The target is a MerR family DNA-binding transcriptional regulator from Actinomycetes, possibly a single domain of it.

Target sequence: MPGRLCPVAVRLVSTGDAARELGISRETLRAWWRAGLVTPASETVGGHARWDVDQLQRDLRALRQRGDGLDALE

Starting nanobody (VHH), numbered sequentially along the chain: QVQLVESGGGLVQPGGSLRLSCAASGSSSSPQNMGWYRQAPGEQRESVASMNNIERTVYADSVKGRFTISRDNAKNTVALQMNSLKPEDTAVYYCHAVYRRRGEYRDYWGQGTQVTVSS

Predicted complex (target, then binder):
Amino acid sequence: MPGRLCPVAVRLVSTGDAARELGISRETLRAWWRAGLVTPASETVGGHARWDVDQLQRDLRALRQRGDGLDALE
Amino acid sequence: QVQLVESGGGLVQPGGSLRLSCAASGSSSSPQNMGWYRQAPGEQRESVASMNNIERTVYADSVKGRFTISRDNAKNTVALQMNSLKPEDTAVYYCHAVYRRRGEYRDYWGQGTQVTVSS
């Protein structure tokens, strides 16, 4: 295999930016996170979540197909 | 009424293994998230592992590669396989579940099971 020396960077955004991209409030996204429905891609030492919005959207679609727990979406 | 019952704690030597199990009862609906927290004496309770209904898992950095969470949604059970145990893993381990109840998310806790890792 040819060498793969440059991995694809994943775009990570703040909770506020992720909520804006989803068209929901920051508080709604945090409620889902507290409930364990969704998880950020990483969390900094200071407790700031970083989100992969593409993965988050895939997870939300899967949760909706199961009918699980998204009623807090407003 | 939701009840969470843990089992599987005990005393083990460093490098050993334990398997914790938790069964949830008292609700016709499945929990939205299940997992494990732990608390050592004098410390704050910390998340260890969790799994939601699409099998998305979260692990504390200190347990990644050593602990594995699994769920049986038909039985509303969650298990934690703990391998390569260290003295630092000594704690009371609590089963935790989140249910969607009357438009809000509600946390439920087991009574805890002691895990002791000592020579």

All structures and effects on binding described here come from computational prediction, not from laboratory measurement.

## Variant 1

Ser30→Gly/Gln32→Leu/Tyr105→Phe scores above the starting nanobody and becomes the parent sequence, on which further mutations are made. In CDR1, position 30 has no steady contact with either residue in place, and Leu32 lies against target Leu37 as the glutamine does. In CDR3, Phe105 gives up the tyrosine's hydrogen bond to the backbone of target Gly69, while its ring adds target Ala31 and Trp32 to its contacts with Ala35 and Leu37. This comparison cannot assign the gain to any one mutation.

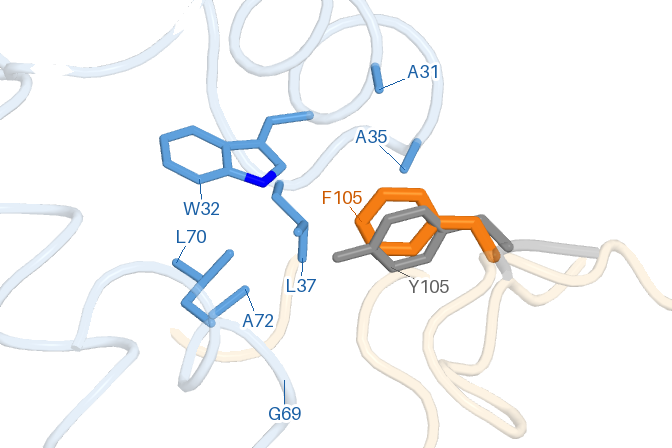
Tyr105→Phe near target Ala31, Trp32, Ala35, Leu37 and Gly69, with the old side chain gray, the new one orange and target residues blue. In every panel, a dashed line is a polar contact in that particular model; some don't hold up in repeat predictions, and the text doesn't count them.

## Variant 2

With Arg100→Gly, predicted affinity is essentially unchanged, and the parent sequence stays. In that parent, this CDR3 arginine only grazes target Gly69 through Ala72, and glycine still brushes Gly69 and Ala72. Binder Leu32 gains contact with target Gly69, and binder Phe105 with target Ala72. The arginine side chain seems to contribute little in this background.

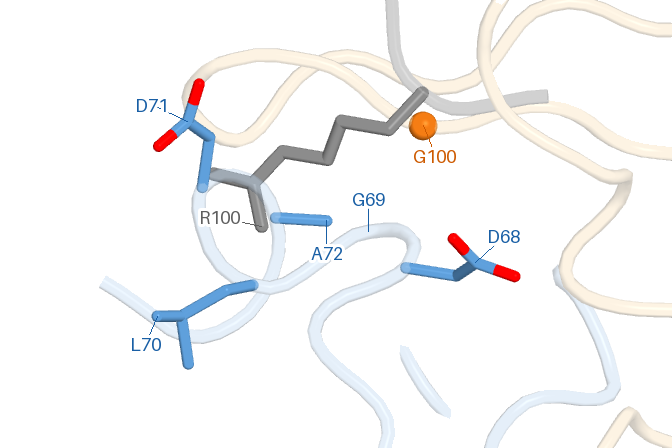
Arg100→Gly beside the target stretch from Asp68 to Ala72.

## Variant 3

Leu32→Val/Asn33→Ile/Arg56→Lys is strongly disfavored by the calculation and is dropped. In the parent sequence, Leu32 and Asn33 touch target Leu37 and Gly36 respectively, while Arg56 in CDR2 rests against target Gln55 and forms a salt bridge with Asp59. The variant cannot be placed reliably on the target, so its contacts are unknown and the damaging mutation cannot be singled out.

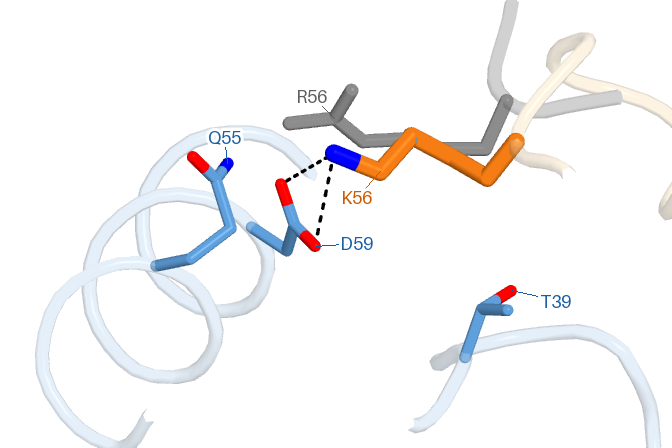
Arg56→Lys with target Thr39, Gln55 and Asp59.

## Variant 4

Phe105→Tyr increases predicted affinity and is carried forward. The ring loses target Ala31 but stays against Trp32, Ala35 and Leu37, and the residue now hydrogen-bonds to target Trp32 and the Gly69 backbone. Since the only addition is a hydroxyl, these polar contacts probably explain the gain.

The parent sequence now differs from the start only by Ser30→Gly/Gln32→Leu, which suggests that the benefit in variant 1 comes from one or both CDR1 mutations.

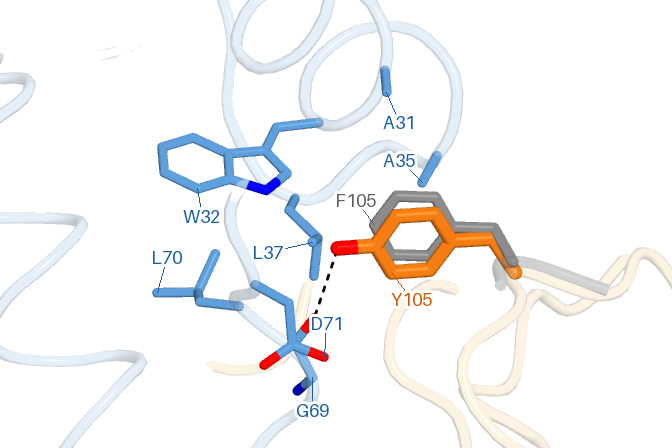
Phe105→Tyr among target Trp32, Ala35, Leu37 and Gly69.

## Variant 5

Asn52→Tyr comes out far behind in the prediction and is not kept. In the parent sequence, this CDR2 asparagine hydrogen-bonds to the backbone of target Leu37, in a loop. With tyrosine, no trustworthy binding arrangement emerges. A backbone hydrogen bond demands a particular distance and angle, which a long aromatic side chain probably cannot supply here.

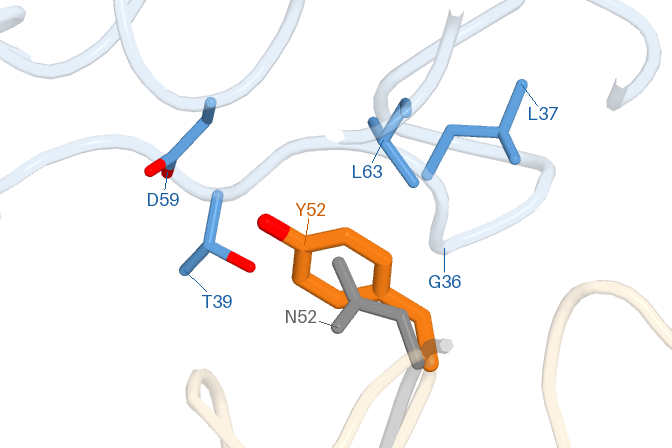
Asn52→Tyr, overlaid on the parent's pose, near target Gly36, Leu37 and Thr39.

## Variant 6

Ile54→Phe/Arg100→Tyr/Tyr105→Phe underperforms badly in silico, leaving the parent sequence in place. The mutations alter the contact of CDR2 Ile54 with target Asp59, Ala62 and Leu63, remove the charge that pairs with target Asp71, and delete the hydroxyl at binder position 105. The new complex is too uncertain to show which change matters most.

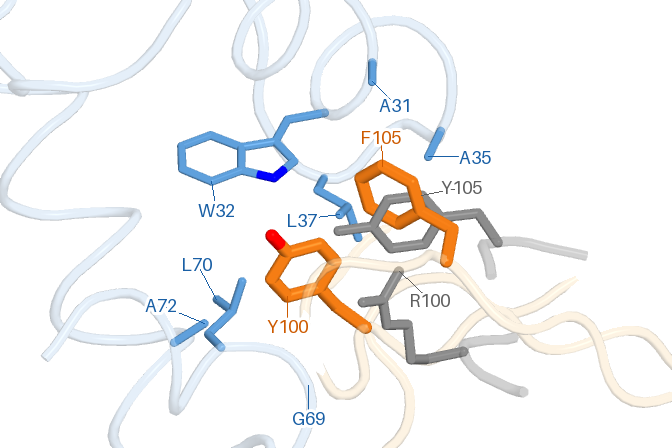
Tyr105→Phe and Arg100→Tyr with target Trp32, Ala35, Leu37 and Ala72.

## Variant 7

Asn53→Ile comes out far ahead in the prediction and joins the parent sequence. The CDR2 asparagine hydrogen-bonds to target Arg66 only through its backbone. Isoleucine instead settles against target Leu63, Arg66 and Asp68, plausibly burying the leucine and the hydrocarbon portions of its charged neighbors.

Other binder residues adjust. Leu32 exchanges target Asp68 for Ala72, Asn52 adds a hydrogen bond to the backbone of target Gly36, and Tyr105 moves its hydrogen bond from the backbone of target Gly69 to that of Ala72. Binder Arg100 loses its salt bridge with target Asp71 and pairs with Glu74.

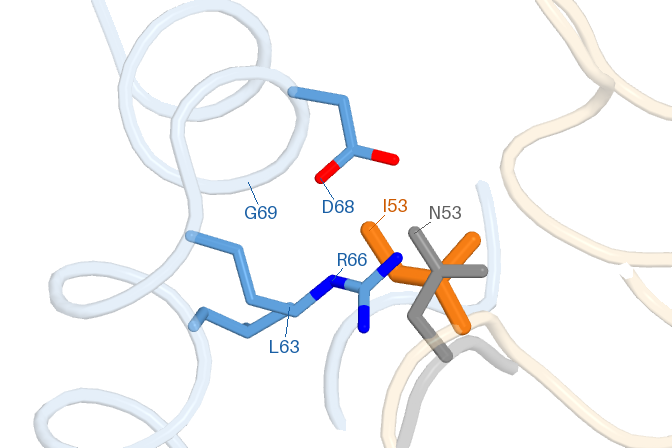
Asn53→Ile with target Leu63, Arg66, Asp68 and Gly69.

## Variant 8

Predicted affinity decreases sharply with Asn52→Trp, which is discarded. The parent's asparagine now bonds to the backbone of both target Gly36 and Leu37, whereas the tryptophan variant has no dependable placement. As with tyrosine, the likely problem is the loss of a compact amide that fits this loop.

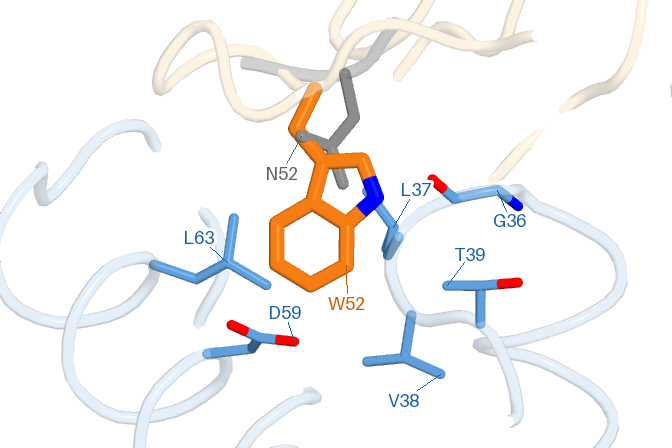
Asn52→Trp beside target Gly36, Leu37, Val38 and Thr39.

## Variant 9

Arg56→His scores far below the parent sequence and is set aside. The salt bridge with target Asp59 disappears, and the nanobody shifts so that His56 only skims target Trp32 and binder Val58 leaves target Thr39. Histidine is shorter than arginine and mostly uncharged at neutral pH, so it is probably a poor partner for the aspartate.

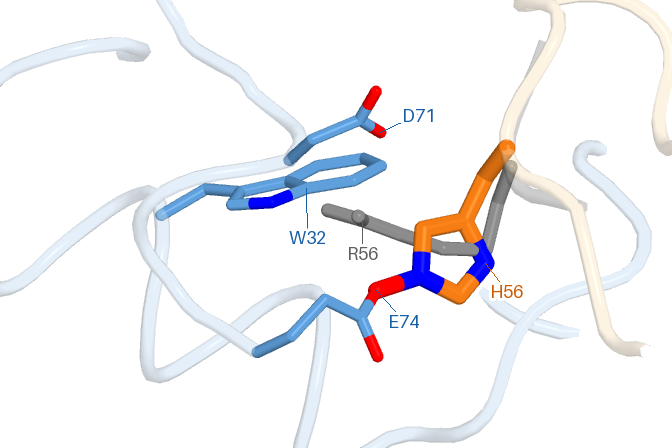
Arg56→His near target Trp32, Asp71 and Glu74, with the parent overlaid on the variant's pose.

## Variant 10

The calculation heavily disfavors Leu32→Val/Asn52→Leu/Ile53→Leu, so the parent sequence stands. There, Leu32 meets target Leu37 and Ala72, Asn52 bonds to the target loop, and Ile53 meets target Leu63, Arg66 and Asp68. The variant yields no credible complex for comparison. Losing the Asn52 amide is a reasonable suspect given variants 5 and 8, although the two conservative mutations may contribute.

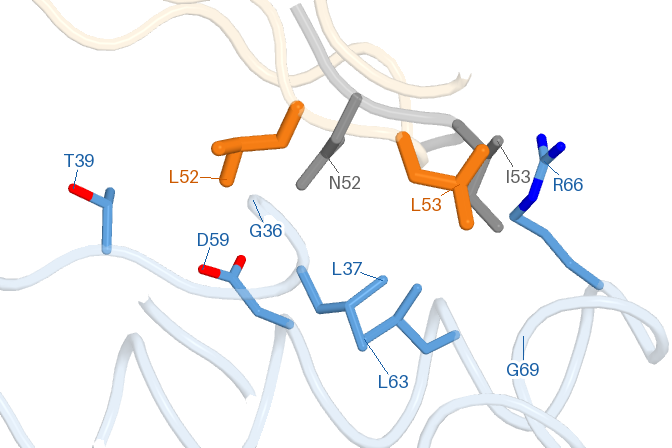
Ile53→Leu and Asn52→Leu with target Gly36, Leu37, Leu63 and Arg66.

## Variant 11

Ile54→Phe causes a large decrease in predicted affinity and is not adopted. Isoleucine sits against Asp59, Ala62 and Leu63 on one face of a target helix; with phenylalanine, the binding mode is unresolved. Both residues are hydrophobic, so size or shape is the probable obstacle. This mutation may also be enough to explain variant 6, though the background differs.

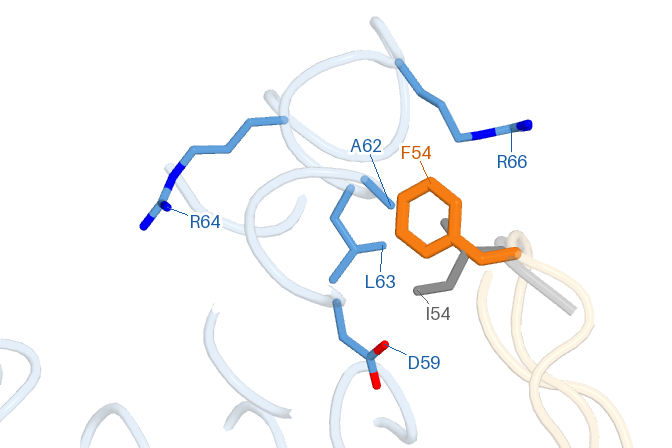
Ile54→Phe, overlaid on the parent's pose, with target Asp59, Ala62 and Leu63.

## Variant 12

Ile53→Gln/Val98→Gln/Tyr105→Ile falls far behind in the prediction, and none of it is retained. Polar amides replace the binder's hydrophobic contacts near target Leu63 and, from CDR3 Val98, at target Ala35. The ring covering target Ala31, Trp32, Ala35 and Leu37 also goes. Reduced hydrophobic contact is a plausible cause, but there is no reliable structure to check.

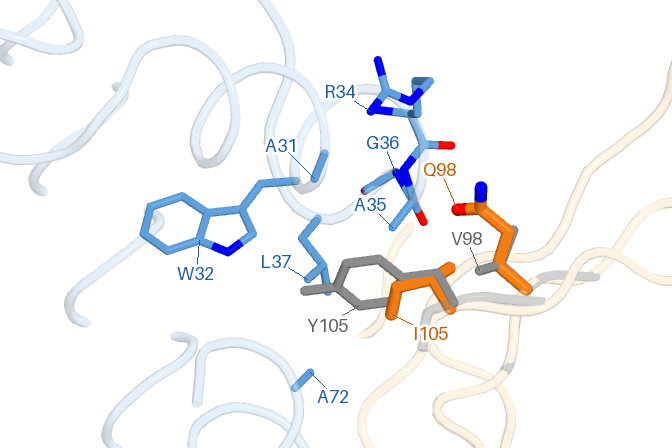
Tyr105→Ile and Val98→Gln, overlaid on the parent's pose, near target Ala31, Trp32, Ala35 and Leu37.

## Variant 13

Tyr105→Arg greatly underperforms the parent sequence in silico and is rejected. Tyrosine covers the nonpolar patch around target Trp32 while bonding to the Ala72 backbone. With arginine, the nanobody finds no convincing position. Arginine can donate hydrogen bonds, but its flexible, charged side chain presumably suits this patch less well than an aromatic ring.

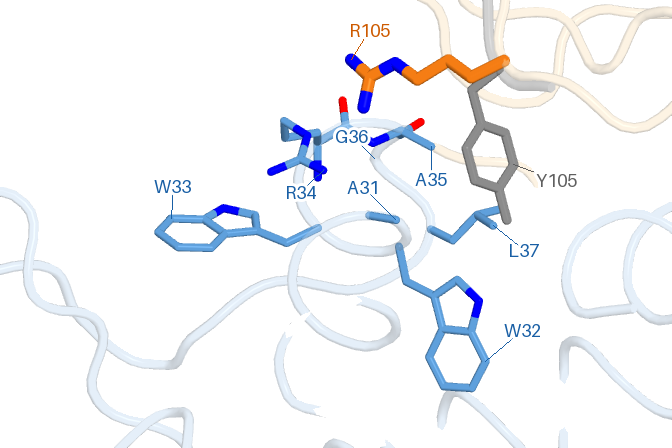
Tyr105→Arg, overlaid on the parent's pose, along target Ala31 to Leu37.

## Variant 14

Ile53→Leu/Arg100→His/Tyr105→His scores far below the parent sequence, which is kept. Leu53 touches the same target residues as isoleucine. His100 lies against target Asp71 and Ala72, without the salt bridge to Glu74. His105 preserves the hydrogen bond to the target Ala72 backbone and the contact with Ala35, but loses Ala31, Trp32 and Leu37. That reduced coverage may be the main cost, although it is not isolated here.

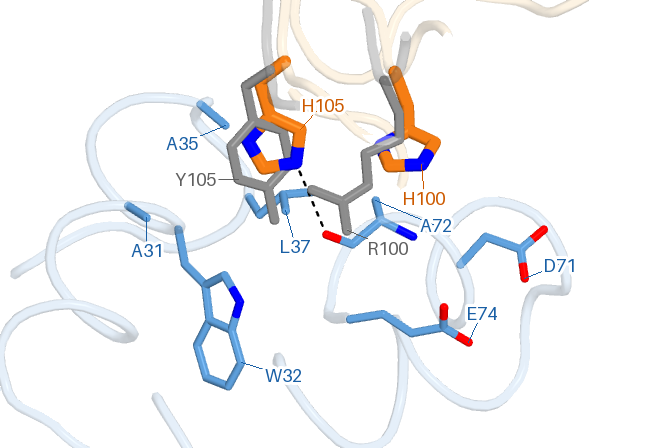
Tyr105→His and Arg100→His with target Trp32, Ala35, Asp71, Ala72 and Glu74.

## Variant 15

For Asn33→Val/Ile53→Gln/Tyr105→Ile, predicted affinity decreases steeply, and the parent sequence is unchanged. The nanobody moves on the target. Val33 touches target Leu37 as well as Gly36, while Gln53 keeps target Arg66 and hydrogen-bonds to Asp68 but leaves Leu63. Ile105 reaches only target Ala35 and Leu73. Binder Leu32, Asn52 and Val98 also lose their links to target Ala72, Gly36 and Ala35 respectively. The new contacts apparently fail to offset these scattered losses.

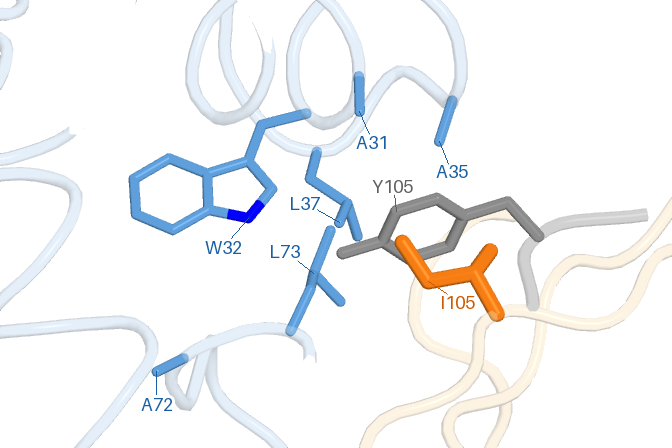
Tyr105→Ile with target Trp32, Ala35, Leu37, Ala72 and Leu73.

## Variant 16

Ser28→Thr/Arg100→Tyr/Tyr105→Phe is disfavored by the calculation and is not carried forward. Position 28 in CDR1 makes no lasting contact before or after. Tyr100 rests on target Asp71 and Ala72 but cannot form the Glu74 salt bridge. Phe105 still covers the nonpolar patch and touches target Ala72 without hydrogen-bonding to it, and binder Leu32 loses that alanine. A cost from the missing hydroxyl would agree with variant 4, while the retained ring may explain why the decline is milder than in variants 12 to 15.

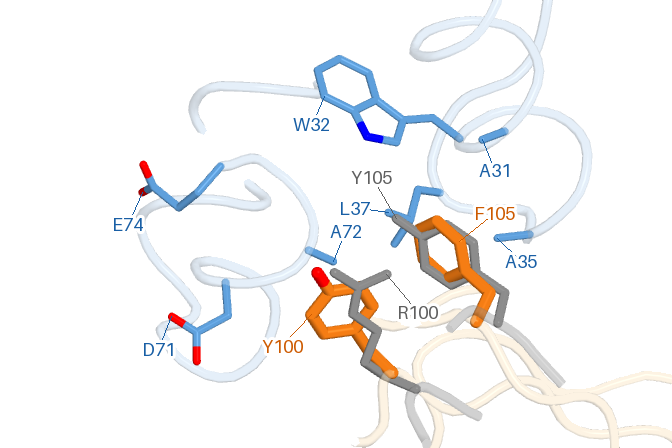
Tyr105→Phe and Arg100→Tyr near target Trp32, Leu37, Asp71, Ala72 and Glu74.

## Variant 17

Asn52→Leu underperforms by a wide margin in silico and is dropped. Leucine's side chain cannot make the asparagine's hydrogen bonds to the target Gly36 and Leu37 backbone, and no well-defined complex results. Because the two residues are similar in size, this points to lost hydrogen bonding, more than bulk alone, as the problem shared by the position 52 mutations.

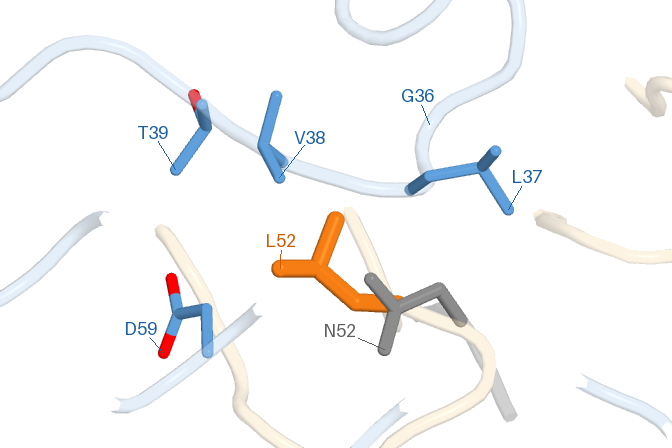
Asn52→Leu beside target Gly36, Leu37, Val38 and Thr39.

## Variant 18

With Arg56→Gly, the design comes out far behind in the prediction, so arginine stays. Glycine gives up the salt bridge to target Asp59 and makes no stable contact in its place. Compare variant 2, where the same substitution at binder position 100 is neutral: an arginine's value appears to depend on how firmly it engages a partner.

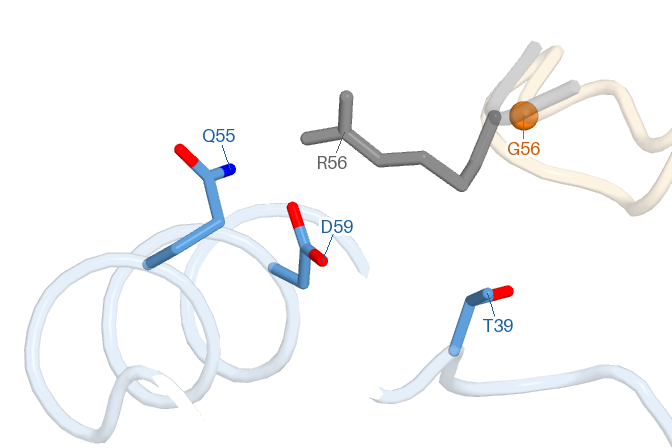
Arg56→Gly with target Thr39, Gln55 and Asp59.

## Variant 19

Leu32→Trp scores far below the parent sequence and is not kept. The binder's leucine contacts both target Leu37 and Ala72, whereas the tryptophan variant cannot be positioned with any certainty. The indole ring is probably too large for the space between them.

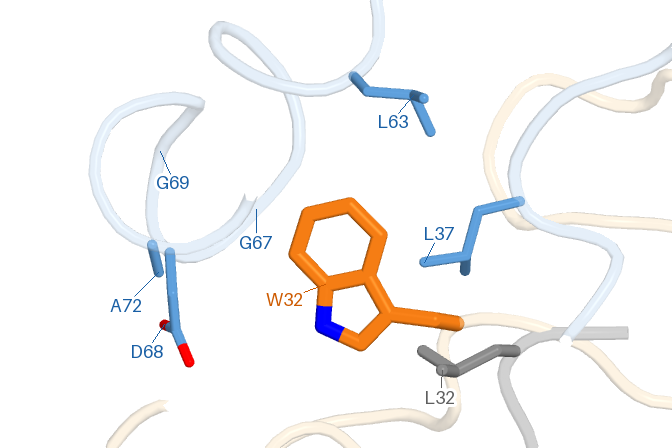
Binder Leu32→Trp near target Leu37, Leu63, Gly69 and Ala72.

## What the predictions favor

The best design is variant 7, which carries Ser30→Gly/Gln32→Leu/Asn53→Ile. Its predicted affinity is far above that of the start, and its interface is modelled with confidence.

Its sequence: QVQLVESGGGLVQPGGSLRLSCAASGSSSGPLNMGWYRQAPGEQRESVASMNIIERTVYADSVKGRFTISRDNAKNTVALQMNSLKPEDTAVYYCHAVYRRRGEYRDYWGQGTQVTVSS

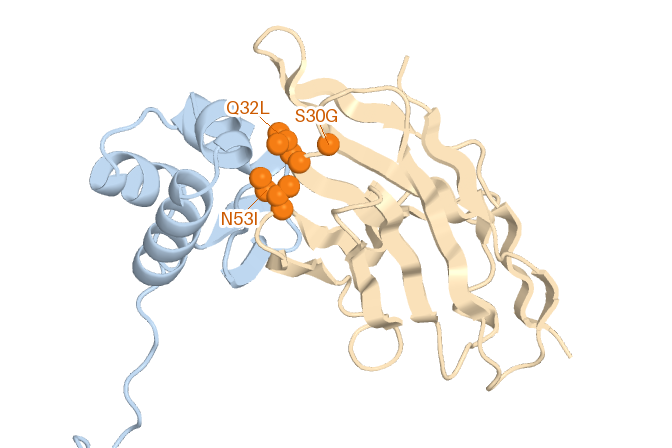
The whole final complex, with the target pale blue, the binder pale orange and side chains that differ from the start as orange spheres.

The predictions favor a closely fitted CDR2. Binder position 52 calls for asparagine's small amide to bond to the backbone of target Gly36 and Leu37. Isoleucines at 53 and 54 supply aliphatic surface around target Leu63, and arginine at 56 pairs with target Asp59.

In CDR3, tyrosine is preferred at 105, with its ring on target Ala31, Trp32, Ala35 and Leu37 and its hydroxyl reaching the Ala72 backbone. In CDR1, a medium-sized leucine at 32 suits target Leu37 and Ala72, although its benefit is never separated from that of Gly30. Binder Arg100 looks less important in the one background where it is changed alone. Binder Asn33, Val58 and Val98 make contacts whose individual worth is untested.

The calculations argue against aromatic or aliphatic replacements for binder Asn52, bulky rings at 32 or 54, loss of the long, positively charged side chain at 56, and removal of either the ring or the hydroxyl at 105.